# Side-chain replacements in a minibinder for RuvA

The target is RuvA, a subunit of the Holliday junction branch migration complex from Pseudomonadota.

Target sequence: MIGWLSGTVRELDPAGLVIVESGGVGYEIALSLQTLCKLKQGQKAELSIHTYVREDQITLFGFANSAERKLFRKLNTVSGIGARMALNLMSGMSTDELVNAIESSDDIAIARTPGIGKRTAQRLIIELQGKLDAGTTSGGAAISSSNEDVRSALTNLGYKPAQIDAALKKVEPADFETMFRNTLKALG

Starting binder: SFEALWREFRREYYRLFARGASEEEGERAFRRVEERAKRRGEDNAELLFKLFLNYYRALLRSNQ

Folding the sequences together gives this model.
């Protein structure tokens, strides 16, 4: 499983794909329109990754931060919403706009998305309303969720709560991957 | 700015959606947005044109 990737942007494809080179390997990553447009050929990129595996393919989906990846994963849990549909949702709406549409039952706004009709939009609202936590929004809410995710990941790696707390105090609030990396550095 | 340009293209997408516009109408509409953005010196104009045209094409295929 690839969860995060840092490298140089080698290619940008209008189909919503990017090639990021890291360690001599070019990784093909599917992005939302909004994320793709933040990247420039020849520049360094850091992406949160969701690895999607099927019998006949492996697909990497890339996000600007862990909050966006978490929202993508929640969208993908909804019956009838595949990975491409979830990416299309995040291409036509900012993270905050999409969360607001779900929490306010704005099925019309959601149904403007390719592949998502009114019934699917209503199902998405029903299944996710009230279930989107601070980690799926940008800003301070995303920072709070990232802190808990980092703590949980470090606990699973065998670090003691006191060690984790001490290290987290040294790290500025950020997305999960940045906080996890920096907290690991503080531990080591 | 990038976000302002993305919202400009999205505004056009919403207008096309509401009208039920053809692919050709969509391409022409996004081309006009691209041309205006290029005159302003926006670096992302061509990329956003291609992305929104593909996004609109996906809409038309899925609305069958």
């Amino acid at each position: 499983m690839i969860g995060w990737l840092s490298g140089t942007v080698r290619e940008l494809d209008p189909a919503g794909l990017v090639i990021v080179e890291s360690g001599g390997v070019g990784y093909e990553i599917a992005l939302s329109l909004q994320t793709l447009c933040k990247l420039k050929q020849g520049q360094k990129a850091e992406l949160s990754i969701h690895t999607y595996v099927r019998e006949d393919q492996i697909t990497l989906f890339g996000f600007a931060n862990s909050a966006e990846r978490k929202l993508f994963r929640k969208l993908n849990t909804v019956s009838g919403i595949g990975a491409r549909m979830a990416l299309n949702l995040m291409s036509g709406m900012s993270t905050d706009e999409l969360v607001n549409a779900i929490e306010s039952s704005d099925d019309i706004a959601i149904a403007r998305t390719p592949g998502i009709g009114k019934r699917t939009a209503q199902r998405l609202i029903i299944e996710l309303q009230g279930k989107l936590d601070a980690g799926t929004t940008s800003g301070g809410a995303a920072i709070s969720s990232s802190n808990e995710d980092v703590r949980s990941a470090l606990t699973n790696l065998g670090y003691k709560p006191a060690q984790i707390d001490a290290a987290l105090k040294k790290v500025e609030p950020a997305d999960f991957e940045t906080m996890f990396r920096n907290t690991l550095k503080a531990l080591g | 700015s990038f976000e302002a340009l993305w919202r400009e293209f999205r505004r056009e997408y919403y207008r096309l959606f509401a009208r039920g516009a053809s692919e050709e109408e969509g391409e022409r509409a996004f081309r006009r947005v691209e041309e205006r953005a290029k005159r302003r010196g926006e670096d992302n104009a061509e990329l956003l044109f291609k992305l929104f045209l593909n996004y609109y094409r996906a809409l038309l295929r899925s609305n069958q």

Every structure and outcome here is a computed prediction, untested by experiment.

## Methionine in place of Tyr55

In binder helix 3, Tyr55 hydrogen-bonds to the target backbone at Asn88 and Gly92 and rests against Asn88, Ser91 and Pro114. What happens with methionine?

Prediction: Predicted binding is greatly reduced, and the starting design remains the parent for the next step. No reliable bound arrangement emerges, probably because methionine offers neither the ring nor the hydrogen-bonding hydroxyl.

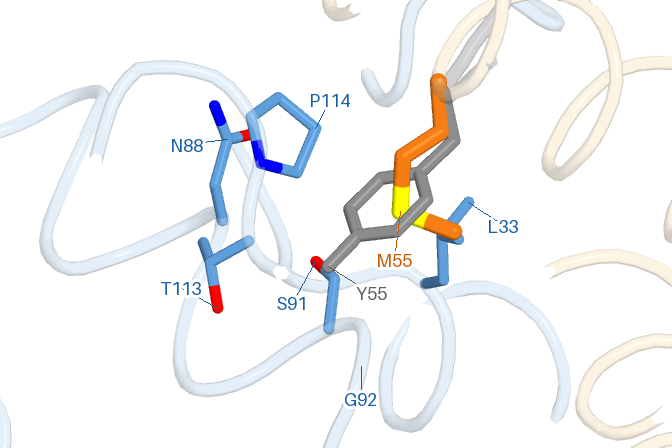
Methionine (orange) in place of Tyr55 (gray), overlaid on the parent's pose, with target residues including Asn88, Gly92 and Pro114 in blue. Only one of the repeated predictions is pictured each time, with dashes for its possible hydrogen bonds; the discussion ignores those that don't recur across predictions.

## Leucine in place of Phe2

Phe2, opening binder helix 1, touches the target's Cys37. How does leucine compare?

Prediction: This variant is expected to be a much stronger binder and becomes the parent. Leucine meets target Cys37 and Lys38, while binder Tyr13 settles against target Arg112. A smaller side chain may fit more easily here.

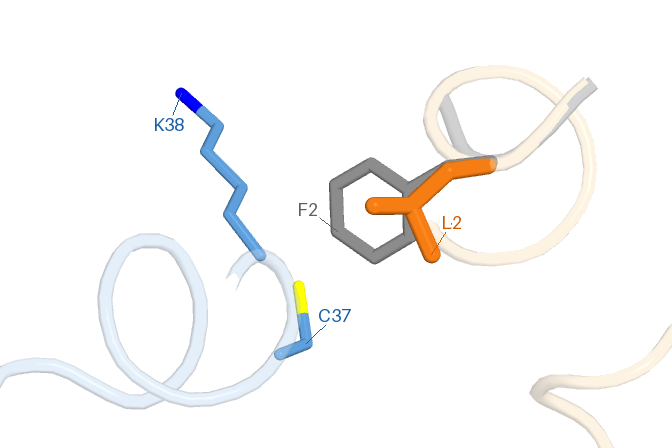
Leucine in place of Phe2 beside target Cys37 and Lys38, with the old binder overlaid on the new pose.

## Tryptophan in place of Phe17

Phe17 in binder helix 1 lies against target Arg112. Does a larger ring matter?

Prediction: Predicted binding is essentially unchanged, so the parent stays. Tryptophan also contacts Arg112, and its extra surface apparently adds little.

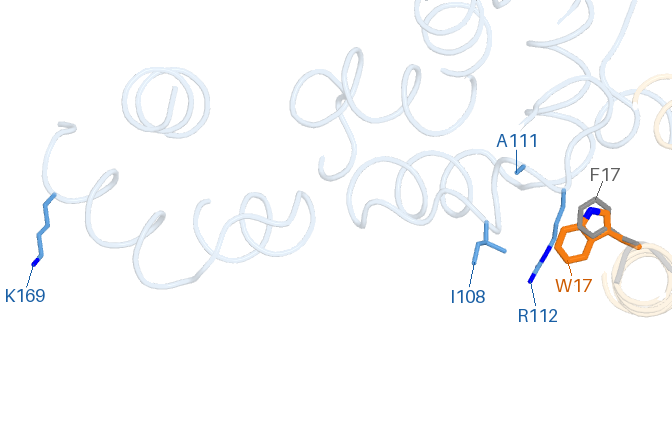
Tryptophan in place of Phe17, near target Ile108, Ala111 and Arg112.

## Lysine in place of Arg10

From binder helix 1, Arg10 forms a salt bridge with target Glu97 and hydrogen-bonds to the target backbone at Gly92. What does lysine do?

Prediction: The two designs come out about level, and arginine is retained. Lysine makes both interactions, suggesting that either long, positive side chain serves. Binder Trp6 shifts its packing from target Gly92 to Leu33 and Cys37, and binder Tyr13 loses its packing against target Arg112.

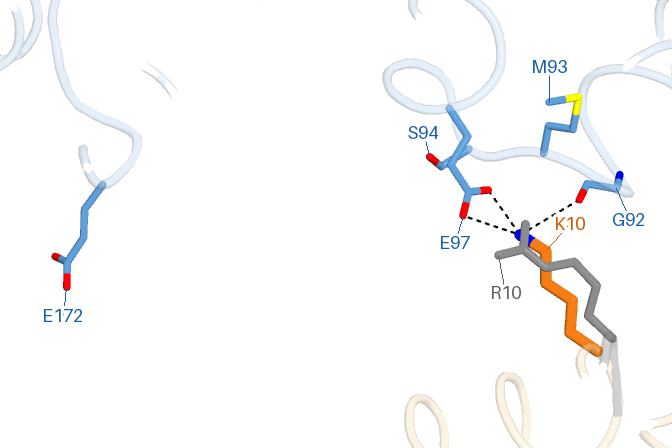
Lysine in place of Arg10, near target Gly92 and Glu97.

## Isoleucine in place of Phe17

What if the binder's ring against target Arg112 gives way to branched, aliphatic isoleucine?

Prediction: A much weaker binder is expected, and the parent stands. Isoleucine still reaches Arg112. Binder Tyr13 stops packing there, but it did so harmlessly in the preceding step, so the contacts leave this result unexplained.

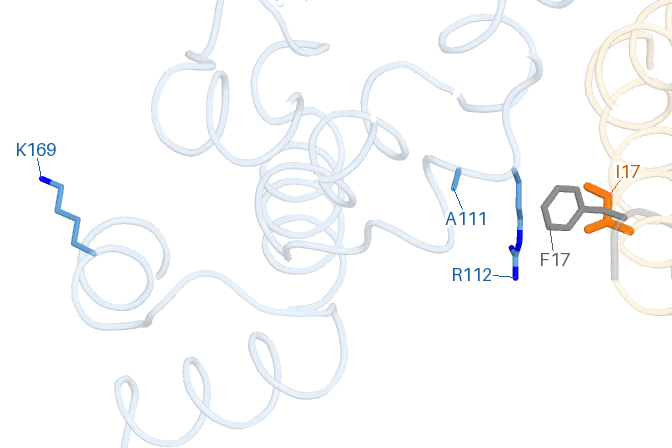
Isoleucine in place of Phe17, near target Ala111 and Arg112.

## Isoleucine in place of Leu48 and Lys50, aspartate in place of Asn54

Along binder helix 3, Leu48 touches target Cys37, Lys50 touches target Pro14, and Asn54 hydrogen-bonds to that proline's backbone. How do the three replacements fare together?

Prediction: They come out far behind and are dropped. Both isoleucines keep their partners and binder Tyr14 gains a hydrogen bond to target Gly92, but aspartate makes no lasting contact. It cannot donate a hydrogen bond to a backbone carbonyl, though no single replacement can be blamed.

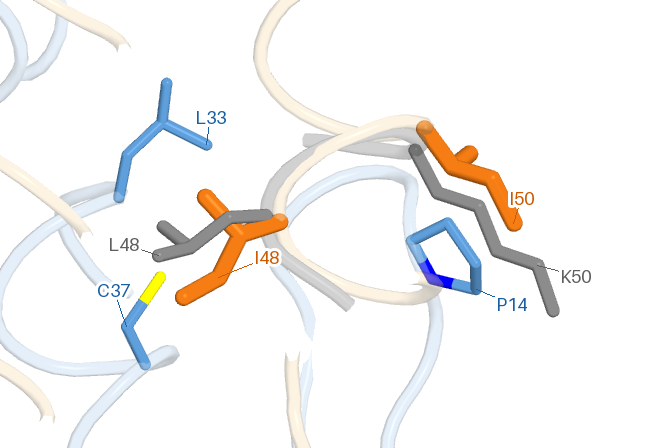
Isoleucine in place of Leu48 and Lys50, near target Pro14, Leu33 and Cys37.

## Arginine in place of Leu47

Leu47 in binder helix 3 nestles against target Leu36 and Cys37. What follows from putting arginine there?

Prediction: Predicted binding is sharply reduced, so leucine stays. The variant finds no convincing placement on RuvA, plausibly because burying a charge against this nonpolar patch is costly.

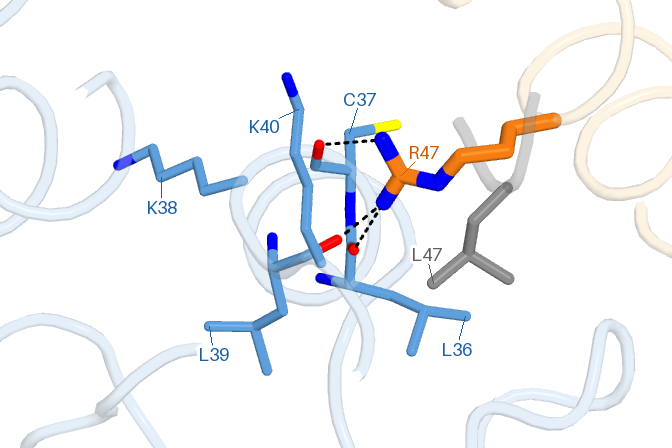
Arginine in place of Leu47, near target Leu36, Cys37 and Lys40.

## Phenylalanine in place of Leu59

Late in binder helix 3, Leu59 leans on target Pro114. How does an aromatic ring compare?

Prediction: Phenylalanine comes out behind and is not kept. It still touches Pro114, but binder Tyr55 no longer packs against target Gly92. The added bulk may disturb the neighbouring fit.

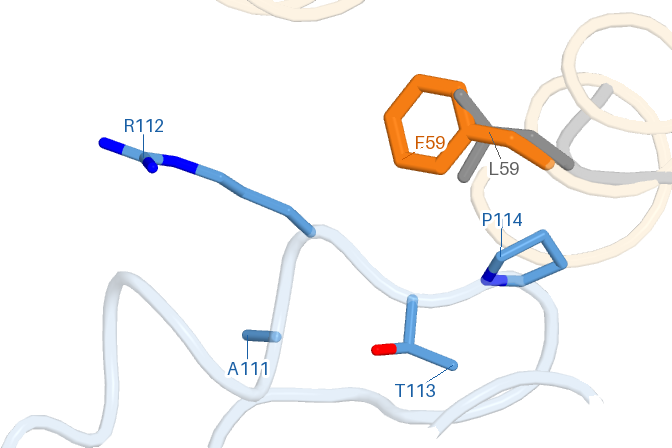
Phenylalanine in place of Leu59, near target Arg112 and Pro114.

## Valine in place of Arg10

The binder's Arg10 links to target Gly92 and Glu97. What happens with short, nonpolar valine?

Prediction: The variant falls far behind the parent, which is retained. No dependable complex is modelled. Valine lacks the reach and charge shared by arginine and lysine, a likely explanation.

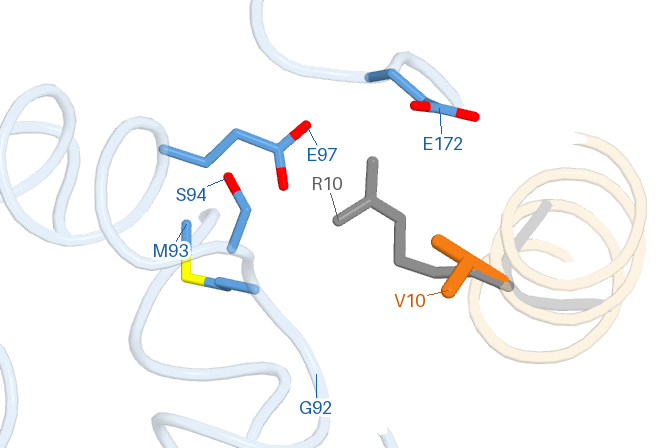
Valine in place of Arg10, overlaid on the parent's pose near target Gly92 and Glu97.

## Threonine in place of Leu47 and Ser62, phenylalanine in place of Leu59

In binder helix 3, Leu47 contacts target Leu36 and Cys37, Leu59 contacts target Pro114, and Ser62 hydrogen-bonds to the target backbone at Gly115. Where does this combination land?

Prediction: Predicted binding is greatly reduced, leaving the parent in place. Binder Thr47 makes no stable contact, although Phe59 keeps its partner, Thr62 adds packing to the Gly115 bond, and binder Asn63 also bonds there. Phenylalanine was already unfavorable alone, and losing leucine's contacts at 47 may deepen the loss.

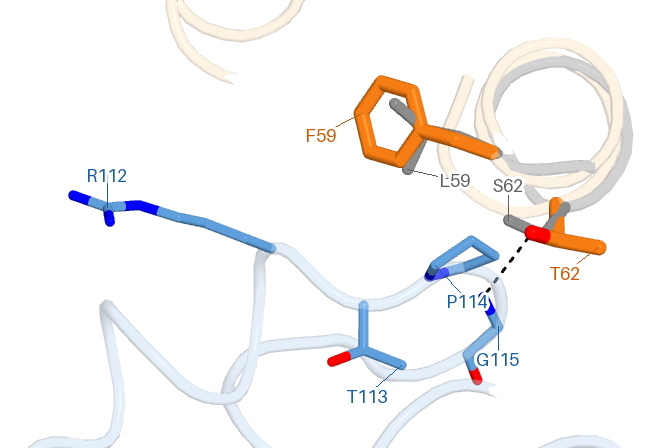
Phenylalanine in place of Leu59 and threonine in place of Ser62, near target Pro114 and Gly115.

## Proline in place of Leu2

The binder's Leu2 touches target Cys37 and Lys38. What does rigid proline do here?

Prediction: Predicted binding is improved, making this the parent. Proline keeps both contacts. Binder Trp6, Tyr14 and Asn44 gain hydrogen bonds to the target backbone at Ser91, Gly92 and Cys37, respectively, while binder Tyr13 and Tyr55 lose some packing. Proline is compact and suits a helix's first turn, so it may steady this end.

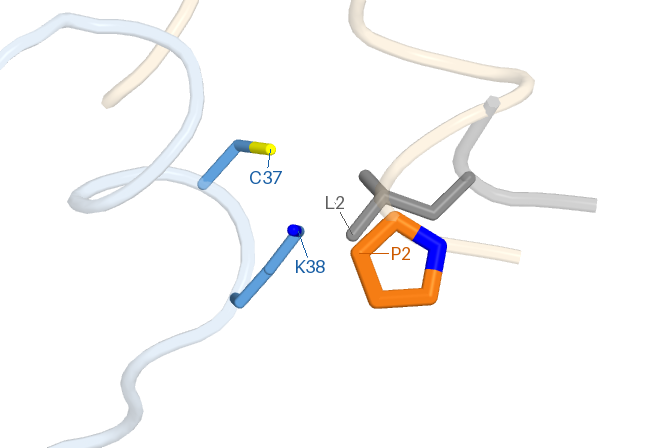
Proline in place of Leu2, beside target Cys37 and Lys38.

## Tryptophan in place of Asn44

Asn44, early in binder helix 3, hydrogen-bonds to the target backbone at Cys37. What comes of a broad ring there?

Prediction: The result is expected to be a far weaker binder, so asparagine stays. Tryptophan spreads over target Cys37, Leu39 and Lys40 but loses the hydrogen bond. A small polar group seems to suit this spot better than bulk.

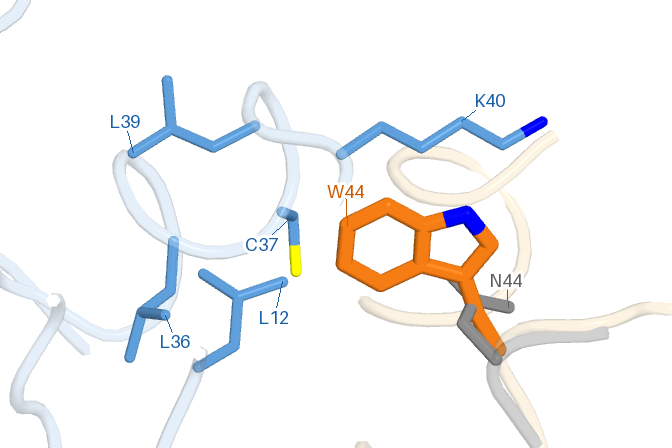
Tryptophan in place of Asn44 near target Cys37, Leu39 and Lys40, with the old binder overlaid on the new pose.

## Tyrosine in place of Trp6, valine in place of Phe17, alanine in place of Leu51

In binder helix 1, Trp6 touches target Leu33, Gln34, Cys37, Gly92 and Met93 and hydrogen-bonds to the target backbone at Ser91. Binder Phe17 meets target Arg112, and Leu51 in binder helix 3 meets target Pro14, Leu33 and Leu36. What if all three shrink?

Prediction: The trio comes out ahead and becomes the parent. Tyrosine keeps Leu33, Gln34, Cys37 and the Ser91 bond, valine keeps Arg112, and alanine keeps Pro14 and Leu33. Binder Glu3 gains contact with target Lys38, and binder Leu47 with target Asp13 and Leu36. Binder Pro2, Arg7 and Asn54 lose their respective interactions with target Cys37, Glu97 and Pro14.

Smaller side chains may let the helices settle differently, but the credit cannot be divided. Given isoleucine's result at 17, valine cannot be assumed to help alone.

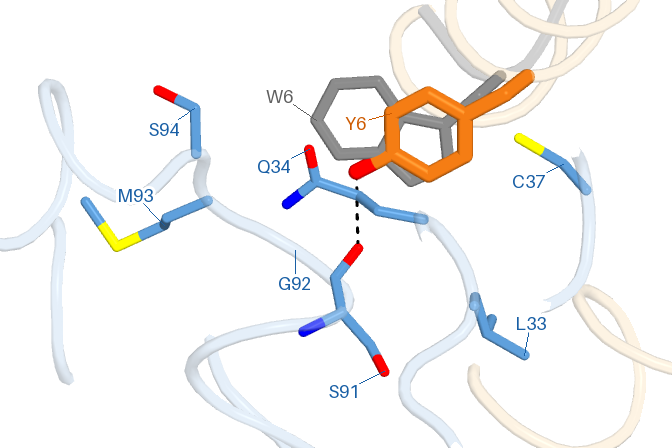
Tyrosine in place of Trp6, near target Leu33, Gln34, Cys37 and Ser91.

## Leucine in place of Phe9

Phe9 in binder helix 1 has no persistent contact with RuvA. Does leucine make a difference?

Prediction: Predicted binding is about the same, and the parent is kept. Leucine also stays clear of the target, which probably explains the indifference, although binder Glu3 slips off target Lys38.

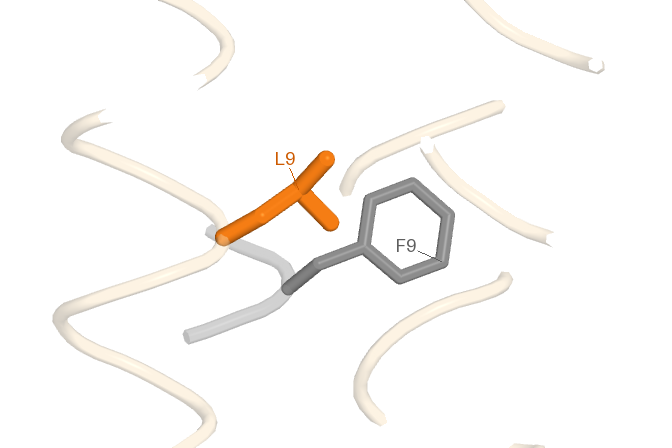
Leucine in place of Phe9, with no target residue near enough to draw.

## Glutamine in place of Glu3, threonine in place of Leu47, glutamate in place of Leu59

Glu3 in binder helix 1 touches target Lys38. In binder helix 3, Leu47 covers target Leu12, Asp13, Pro14 and Leu36, while Leu59 meets target Pro114. What is the joint effect?

Prediction: A weaker binder is expected, and none of these replacements is kept. Glutamine only grazes Lys38, threonine just brushes Pro14 and Leu36, and glutamate still rests on Pro114. Thinner hydrophobic packing at 47 is a plausible cause, though this step does not isolate it.

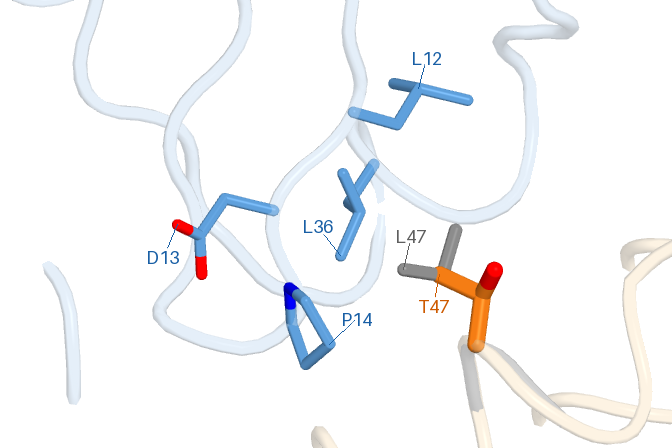
Threonine in place of Leu47, near target Leu12, Asp13, Pro14 and Leu36.

## Glutamine in place of Asn54

Asn54 in binder helix 3 now only skims target Pro14 and Ala15. What does a longer amide do?

Prediction: Predicted binding is effectively unchanged, and the parent stays. Glutamine reaches far enough to lie against Pro14, apparently to little effect.

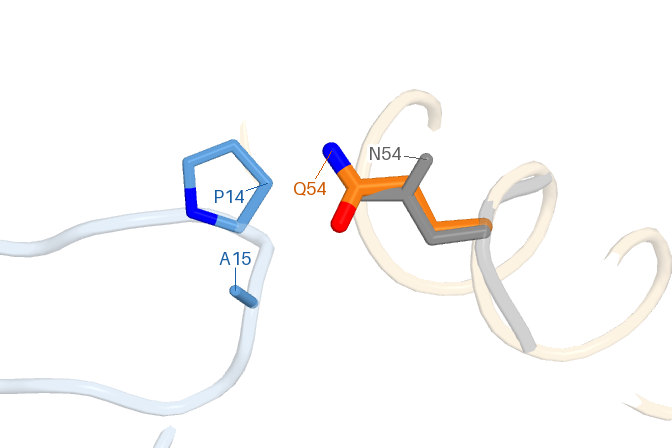
Glutamine in place of Asn54, near target Pro14 and Ala15.

## What RuvA wants from a binder

The best design overall carries proline in place of Phe2, tyrosine in place of Trp6, valine in place of Phe17 and alanine in place of Leu51. It is expected to be a much stronger binder than the start.

Its sequence: SPEALYREFRREYYRLVARGASEEEGERAFRRVEERAKRRGEDNAELLFKAFLNYYRALLRSNQ

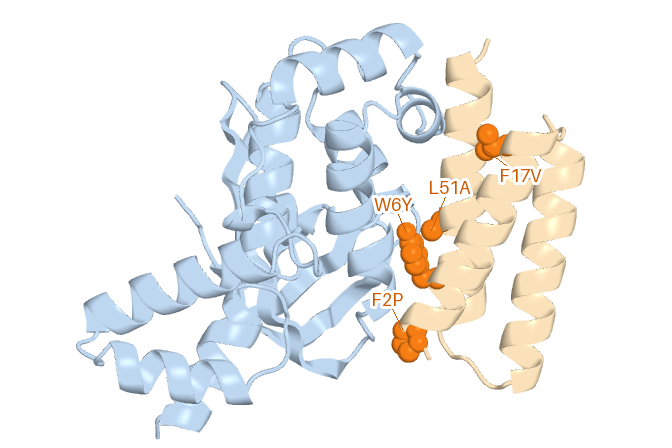
The final complex, with RuvA pale blue, the binder pale orange and side chains that differ from the start as orange spheres.

The predictions favor a binder that pairs hydrogen bonds to RuvA's backbone with well-fitted hydrophobic packing. That means tyrosine at binder position 55 for target Asn88 and Gly92, arginine or lysine at 10 for target Gly92 and Glu97, and asparagine at 44 for target Cys37. Leucine is preferred at 47, against target Leu12, Pro14 and Leu36, and at 59, against target Pro114. Compact proline is favored at 2, and the smaller residues at 6, 17 and 51 are favored as a set.

The same predictions argue against methionine at 55, valine at 10, arginine and probably threonine at 47, bulky rings at 44 or 59, and isoleucine as a lone replacement at 17.